Interviewer: The target is a TrmB N-terminal domain-containing transcription regulator from a Thermoprotei archaeon: MGEKSMTIPTDENKNKRDIDKLQLIKCIYNLNDLDIKVYKALTELRGATVKELAEKLNYSRSSIQKSLYKLISHKLVERKKILGKRNYKYLYYPLPFTISPEIKKAAKEILGIEL

The starting binder is an antibody Fv: VH: QVQLTESGPGLVAPSQSLSITCTVSGFSLTDYDVHWVRQPPGKGLEWLVVIEDDGGTSYNSALKSRLSISKDNSKSQVFLKMNSLQTDDTAMYYCARFIGDDYWGQGTTLTVSS VL: DIELTQSPATLSVTPGDSVSLSCRASQSVRAYLHWYQQKSHESPRLLIKYANTRMSGIPSRFSGSGSGTDFTLSINSVETEDFGMYFCQQSYASPWTFGGGTKLEIK

Structure prediction before any mutation:
């Protein structure tokens, strides 16, 4: 179900490279620290509800929801309705981030960063 | 201050029913789930049931036929009932708020003995 | 039901030793795995939530790691107040389940 939505790199070099990419995406999309924490938590949980994210990160549900909307608007997160016990629930999933060739070129030329 | 306090009968005969009340303070039952967990003497922890902020419930599958949970939001009380008690239901019974914040009651002992 | 198997059952150590406690799940719980400490005659206390998130007020010598089926609670330089029982608990699937526990005792 959520098992195929994203695979987290397992070795230390991949983890460092993913962190560098996240910091670049943070700047590109004007994300804040909470947005990055939410994305990382979704990767670790391989999908989560707002309630679960709020519990894991120690933030209010409203703050988590605002962050999720922002991440969805940037195609970094998607959501699916699931049938809950009484009401619909949304499960939020991280989407793989990709860096366009144009962004890779600009990062190398302007910032000296190889993506 | 967040507190949860269990109150129950202490000693009950086999085949009878248990009623335990969890009284909460410092938070509203409409905002938080409350769980019940038991621990037989000298043994591990067993999750029993949750009643969610919106009234939804989920039960331990092995015990579901004997358990029920309800709450009164205005009185800040959660009620656990267990039917057909056996001697192996002897345990400390806890109510708790789990995981996001960690609050447990002090527990109440139930002894099932003839 | 998801079974959680904790090992070892008992771990005898001298204060100052560093230790690792294992919890293995019978099927993946992703990162929905939590660690509790329980001292004699006390209610359990949550140490680590969601595999690796330390609760407020828990000393930095406690850390959690793992995902899927294999999880570890590490205690660097055990102190005398750390002796007691440690339980893992999963919240991935109903019914929620606890491991059988590991007793950390003075050698």
């Amino acid at each position: 179900m959520g098992e195929k939505s994203m695979t987290i790199p397992t070795d230390e070099n991949k983890n460092k490279r993913d962190i560098d990419k996240l910091q670049l995406i943070k700047c590109i999309y004007n994300l804040n620290d909470l947005d990055i924490k939410v994305y990382k938590a979704l990767t670790e949980l391989r999908g989560a509800t707002v309630k679960e994210l709020a519990e894991k990160l120690n933030y209010s549900r409203s703050s988590i929801q605002k962050s999720l909307y922002k991440l969805i608007s940037h195609k970094l997160v998607e959501r699916k309705k699931i049938l809950g016990k009484r009401n619909y629930k949304y499960l939020y999933y991280p989407l793989p981030f990709t860096i366009s060739p144009e962004i890779k070129k600009a990062a190398k030329e302007i910032l000296g960063i190889e993506l | 201050q967040v507190q949860l306090t269990e109150s129950g009968p202490g000693l009950v005969a086999p085949s009878q029913s248990l009623s335990i009340t969890c009284t909460v303070s410092g938070f509203s039952l409409t905002d938080y789930d409350v769980h019940w967990v038991r621990q037989p003497p000298g043994k591990g922890l067993e999750w029993l049931v949750v009643i969610e902020d919106d009234g939804g419930t989920s039960y331990n599958s092995a015990l579901k036929s004997r358990l029920s949970i309800s709450k009164d939001n205005s009185k800040s009380q959660v009620f656990l009932k267990m039917n057909s008690l056996q001697t192996d239901d002897t345990a400390m019974y806890y109510c708790a708020r789990f995981i996001g914040d960690d609050y447990w009651g002090q527990g109440t002992t139930l002894t099932v003995s003839s | 039901d998801i079974e959680l198997t904790q090992s070892p059952a008992t771990l005898s150590v001298t204060p100052g030793d560093s230790v690792s406690l294992s919890c293995r799940a019978s099927q993946s719980v992703r990162a929905y795995l939590h660690w509790y400490q329980q001292k004699s005659h006390e209610s359990p206390r949550l140490l680590i939530k969601y595999a690796n998130t330390r609760m407020s007020g828990i000393p930095s010598r406690f850390s959690g790691s793992g995902s899927g089926t294999d999880f570890t609670l590490s205690i660097n330089s055990v102190e005398t107040e750390d002796f007691g029982m440690y339980f893992c608990q999963q919240s991935y699937a109903s019914p929620w389940t606890f491991g059988g526990g590991t007793k950390l005792e003075i050698k």

Where do they meet?

Designer: Nothing here has been made or tested; structures and binding effects are all predicted. H: and L: mark the binder's heavy and light chains, target residues have no prefix, and numbering is sequential along each chain.

The site is mostly helices and loops. H:D33 and H:D53 form salt bridges with K51 and R61. L:Y32 and L:Y50 together cover L45, E52, E55 and K56, while L:R30, L:K49 and L:T53 add hydrogen bonds.

Interviewer: Call the best design so far the parent. Would H:D54→E, L:A31→V and L:Y50→I together raise or lower its binding?

Designer: Lower it sharply, the prediction says. In the parent, L:Y50 lies against L45, E55 and K56 and hydrogen-bonds to E55, whereas the other two only graze the target. The mutant has no reliable pose. Isoleucine lacks both ring and hydroxyl, a plausible cause, but no swap is isolated.

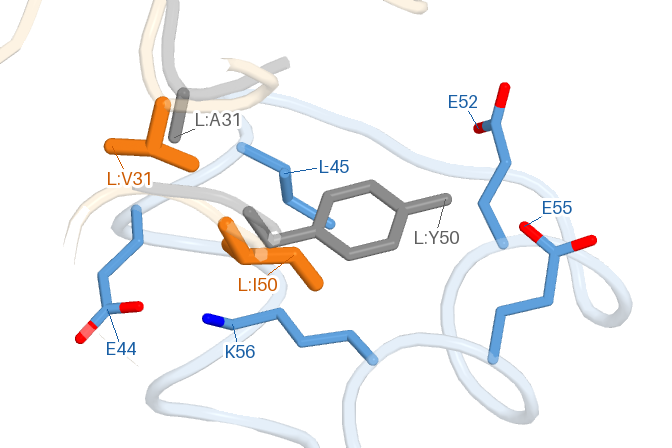
L:Y50→I and L:A31→V on the parent's pose near L45, E55 and K56, with old side chains gray, new ones orange and target residues blue. These views use one predicted model apiece and draw its polar contacts as dashes; the description keeps to bonds found in a majority of the models.

Interviewer: Characterise the effect of H:I99→G.

Designer: Very unfavourable: predicted binding suffers, and the placement becomes uncertain. This CDR-H3 isoleucine only brushes E55, so contacts don't explain the loss. Glycine may loosen the loop in this parent.

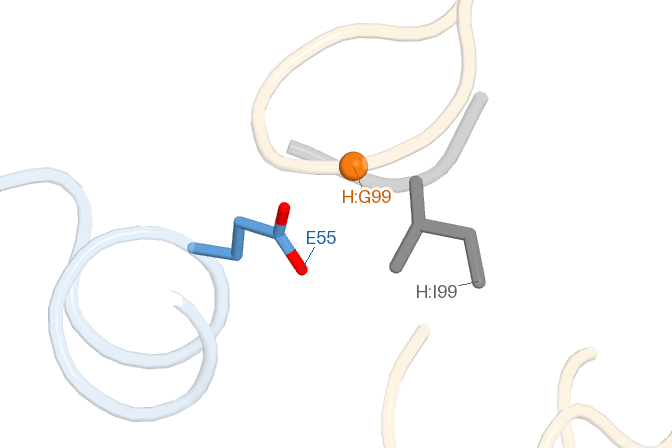
H:I99→G beside target E55.

Interviewer: Should I worry about H:G56→A with L:Y50→D, or not?

Designer: Yes, binding is predicted to worsen greatly, with no dependable pose. H:G56 hardly reaches R86. Aspartate at L:50 removes the ring and would put negative charge near E55, which I suspect hurts, though the alanine may contribute.

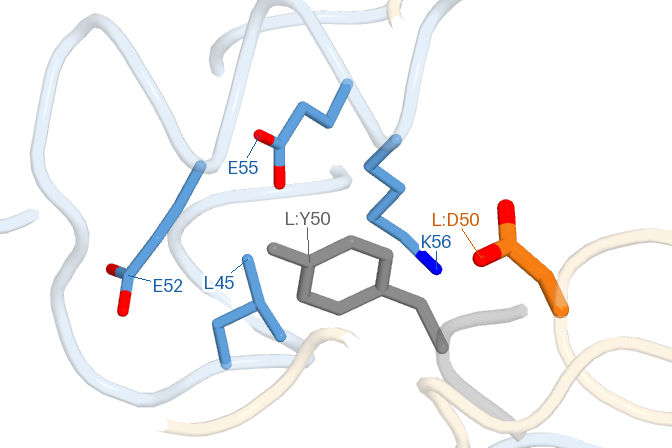
L:Y50→D with target L45, E52, E55 and K56.

Interviewer: Is binding enhanced by H:D54→I with H:G100→H?

Designer: No, it is computed to be much diminished. In the parent, H:D54 skims R86 and N87, and H:G100 skims E55 and N58. The mutant cannot be placed confidently. Losing an acid near R86 could matter, but such light contacts settle little.

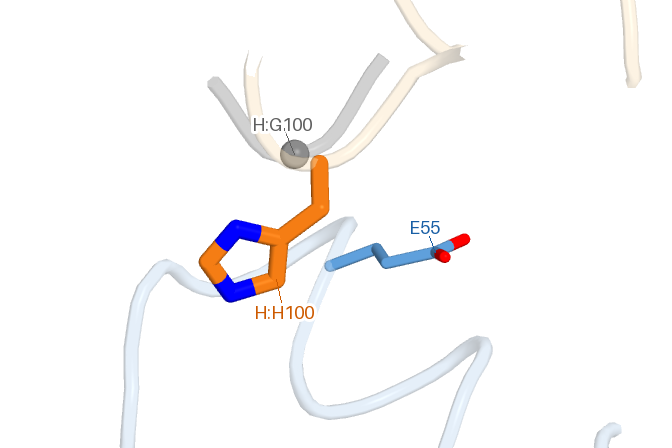
H:G100→H near target E55.

Interviewer: H:G100→K with L:Y32→S: keep or toss?

Designer: Either, as predicted binding is about the same, so the parent stays. Serine gives up the tyrosine's packing against L45 and E52 and its hydrogen bonds to E52 and the G47 backbone. Lysine, meanwhile, settles against E55 and N58 and bonds to the Y59 backbone, and H:D54, L:R30 and L:A31 gain contacts. Gains and losses may cancel.

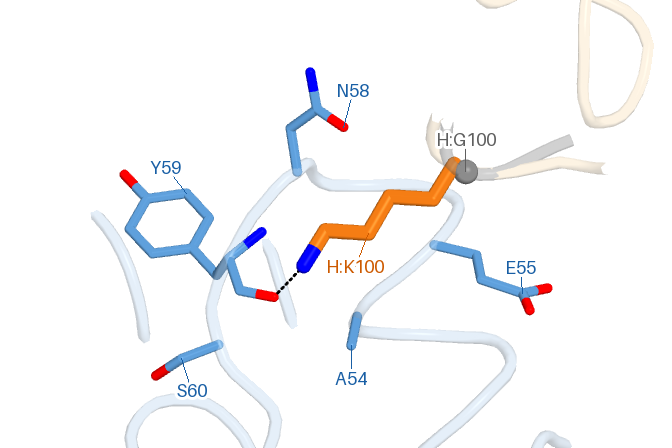
H:G100→K with target E55, N58 and Y59.

Interviewer: Would H:F98→W, H:I99→G and L:R30→N be expected to raise or lower binding?

Designer: Raise it, most likely, and this mutant becomes the parent. The phenylalanine has no steady contact, but the larger tryptophan reaches E55 and rests on it. L:N30 still lies against R46, its hydrogen bond moving from the backbone of R46 to that of L45, and dropping a positive charge there may ease repulsion. The H:D54 backbone also gains a bond to R86.

H:G99 still only brushes E55. That swap is damaging alone, so its effect apparently depends on its companions.

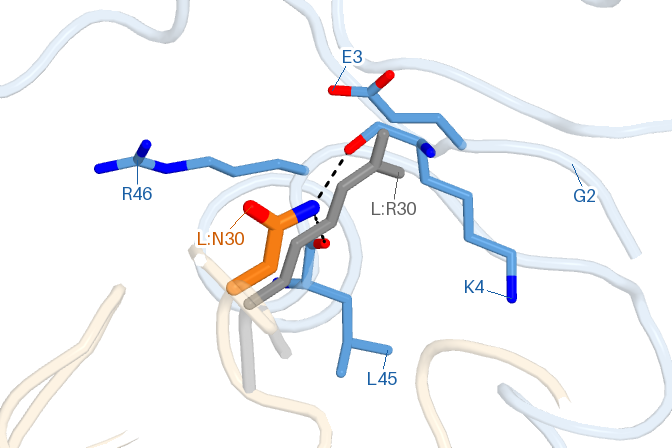
L:R30→N beside target L45 and R46.

Interviewer: How would you characterise L:S91→N?

Designer: Strongly unfavourable for modelled binding. This CDR-L3 serine has no stable target contact, and the mutant has no trustworthy pose, so contacts offer no explanation. Perhaps the larger amide disturbs neighbouring loops.

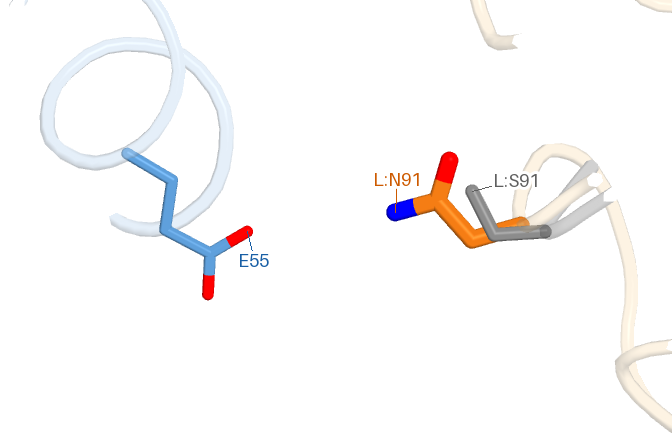
L:S91→N on the parent's pose, with target E55.

Interviewer: Is H:D31→L with H:W98→D and L:Y92→S anything to worry about?

Designer: Yes, binding is predicted to worsen. H:31 grazes R61 either way, and neither residue at L:92 engages the target. At H:98, packing against E55 gives way to a like charge beside it, the likeliest culprit. L:K49 also loses its packing against K56, although H:D54 gains a hydrogen bond to N87.

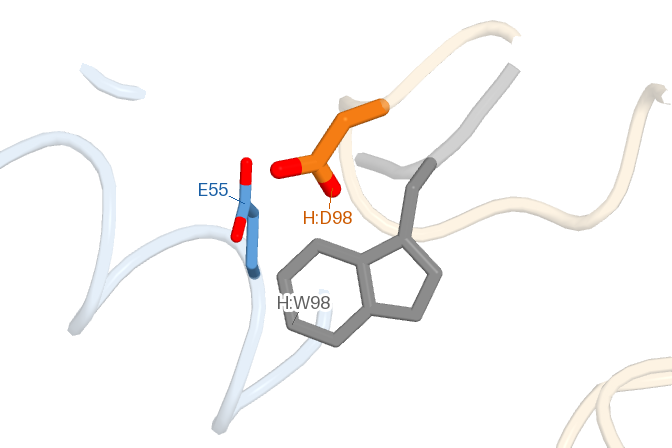
H:W98→D next to target E55.

Interviewer: Does H:D54→T with H:G55→V enhance binding?

Designer: No, expected binding is greatly diminished, and no clear pose emerges. The parent's H:D54 bonds to R86 through its backbone, with H:G55 just touching that arginine. Two branched side chains might reshape this stretch of CDR-H2, and a negative charge goes too.

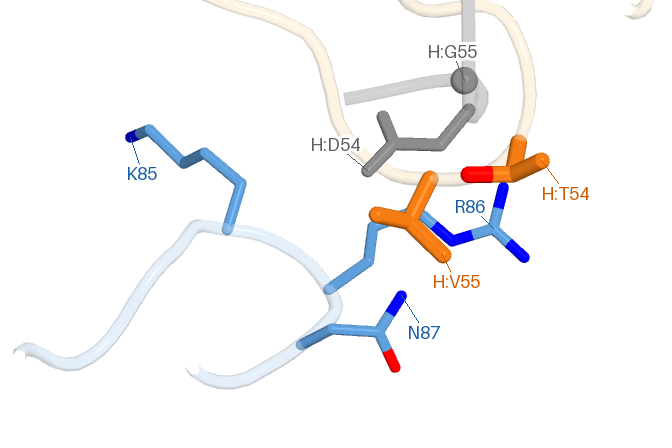
H:D54→T and H:G55→V on the parent's pose, near target K85, R86 and N87.

Interviewer: H:D54→Y alone: keep or toss?

Designer: Toss; predicted binding falls steeply, leaving no secure pose. The parent's bond to R86 uses the backbone, yet the side chain evidently matters. Mutants carrying glutamate, isoleucine or threonine here also fare badly, albeit alongside other swaps, so I infer that the loop prefers aspartate's particular size and charge.

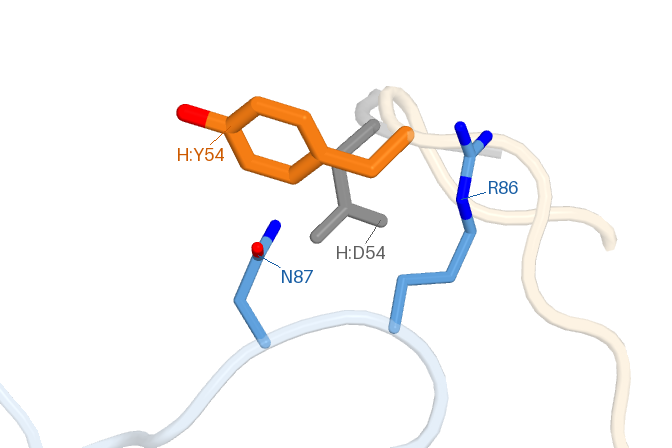
H:D54→Y on the parent's pose, beside target R86 and N87.

Interviewer: Would H:E52→Q, H:D53→Y and L:N52→K raise or lower binding?

Designer: Lower it a great deal, by prediction. In the parent, H:E52 pairs with K89, H:D53 pairs with K51 and R61, and L:N52 hydrogen-bonds to K56. The mutant's placement is unresolved. Removing two acids from a basic patch and setting lysine near K56 could each hurt.

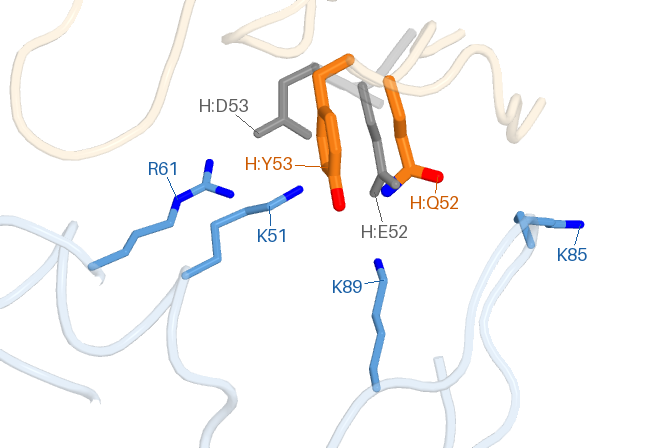
H:D53→Y and H:E52→Q on the parent's pose, with target K51, R61 and K89.

Interviewer: Characterise L:N30→E with L:K49→D.

Designer: Very unfavourable: computed binding suffers, with no convincing pose. L:K49, a framework residue, lies against K56 and hydrogen-bonds to N58 and the E55 backbone. Aspartate is shorter and cannot donate those bonds. Glutamate likewise cannot replace L:N30 as a donor to the L45 backbone, so either swap could be responsible.

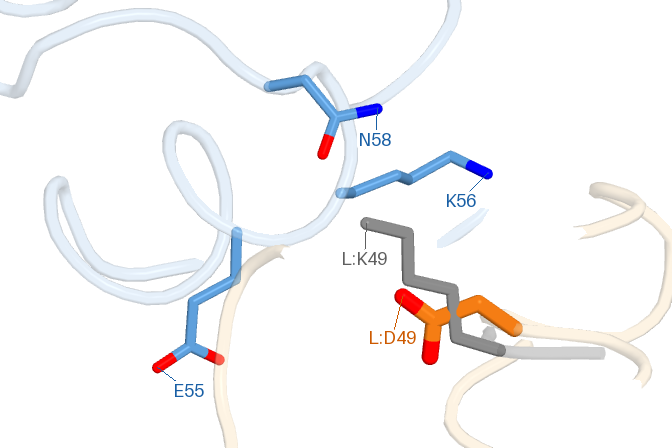
L:K49→D on the parent's pose, near target E55, K56 and N58.

Interviewer: Should I worry about H:G56→D with L:P95→V, or not?

Designer: No, the pair is predicted to enhance binding, and it joins the parent. Where glycine merely skims K85 and R86, aspartate forms a salt bridge with K89, although the H:D54 backbone bond to R86 disappears. L:95 has no steady contact before or after. Another acid suits this basic patch, but an indirect benefit from valine remains possible.

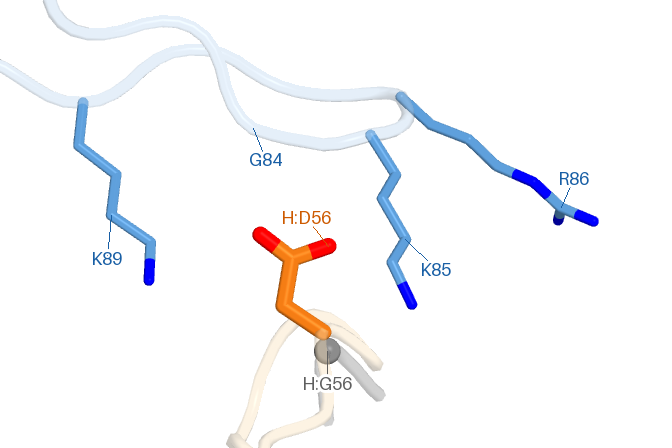
H:G56→D with target K85, R86 and K89.

Interviewer: Is binding enhanced by H:D33→N, L:Y32→F and L:Y50→K?

Designer: No, modelled binding is severely diminished, and the pose is uncertain. The swaps remove the charge that pairs H:D33 with K51, the hydrogen-bonding hydroxyl of L:Y32, and the L:Y50 ring spanning L45, E55 and K56. Their shares of the loss cannot be separated.

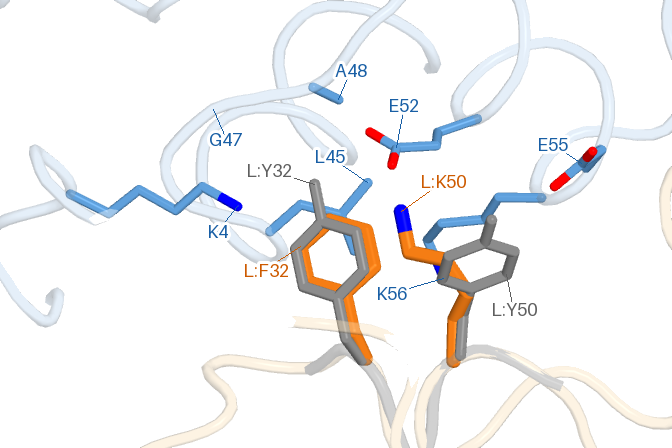
L:Y50→K and L:Y32→F with target L45, G47, E52, E55 and K56.

Interviewer: L:Y32→R: keep or toss?

Designer: Keep; predicted binding improves. Arginine preserves the tyrosine's packing against L45 and its bond to the G47 backbone, adds one to the L45 backbone, and turns the E52 hydrogen bond into a salt bridge. A long, positive donor seems well suited to an acid flanked by backbone carbonyls. The L:Y50 backbone also gains a bond to K56. The improvement comes despite H:D56 losing its bridge to K89 and L:N30 its bond to L45.

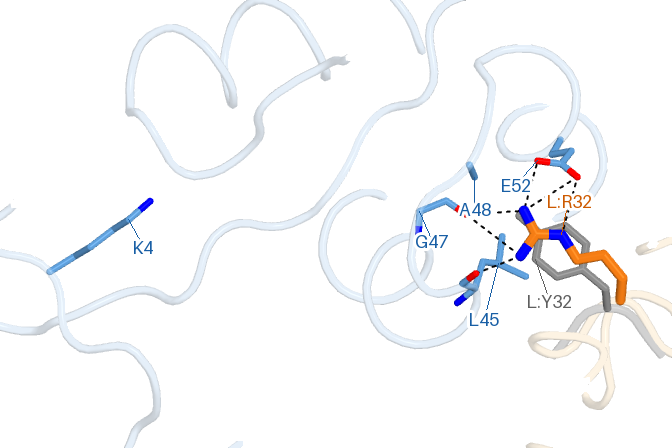
L:Y32→R with target L45, G47 and E52.

Interviewer: Which design comes out best overall?

Designer: That mutant, which carries H:G56→D, H:F98→W, H:I99→G, L:R30→N, L:Y32→R and L:P95→V. It has a confidently modelled interface and is predicted to bind far better than the start: VH: QVQLTESGPGLVAPSQSLSITCTVSGFSLTDYDVHWVRQPPGKGLEWLVVIEDDGDTSYNSALKSRLSISKDNSKSQVFLKMNSLQTDDTAMYYCARWGGDDYWGQGTTLTVSS VL: DIELTQSPATLSVTPGDSVSLSCRASQSVNARLHWYQQKSHESPRLLIKYANTRMSGIPSRFSGSGSGTDFTLSINSVETEDFGMYFCQQSYASVWTFGGGTKLEIK

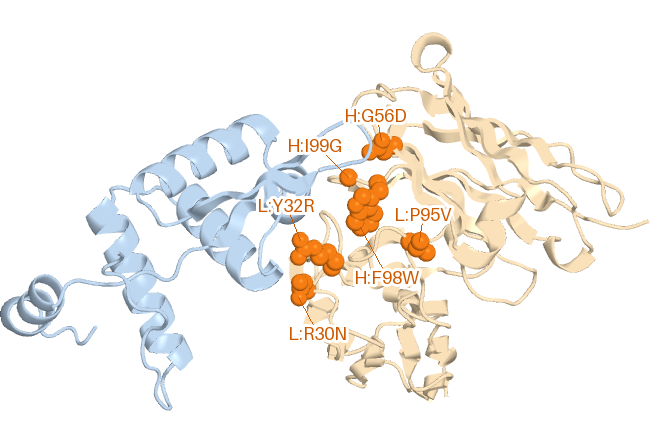
The whole final complex, with the target pale blue, the binder pale orange and side chains that differ from the start as orange spheres.

Interviewer: What does this target want from a binder?

Designer: The predictions favour heavy-chain acids facing its basic patch: H:D33, H:E52 and H:D53 against K51, R61 and K89, with aspartate retained at H:54 beside N87. Around L45, E52 and E55, they favour side chains that both pack and donate hydrogen bonds: arginine at L:32, tyrosine at L:50, lysine at L:49 and tryptophan at H:98. Small polar residues at L:52 and L:53 hold K56.

They disfavour stripping those acids, replacing the L:Y50 ring or placing negative charge near E55, though that evidence comes mostly from combined swaps. They also suggest caution at L:91 and H:99, where a single swap can be costly despite little direct contact.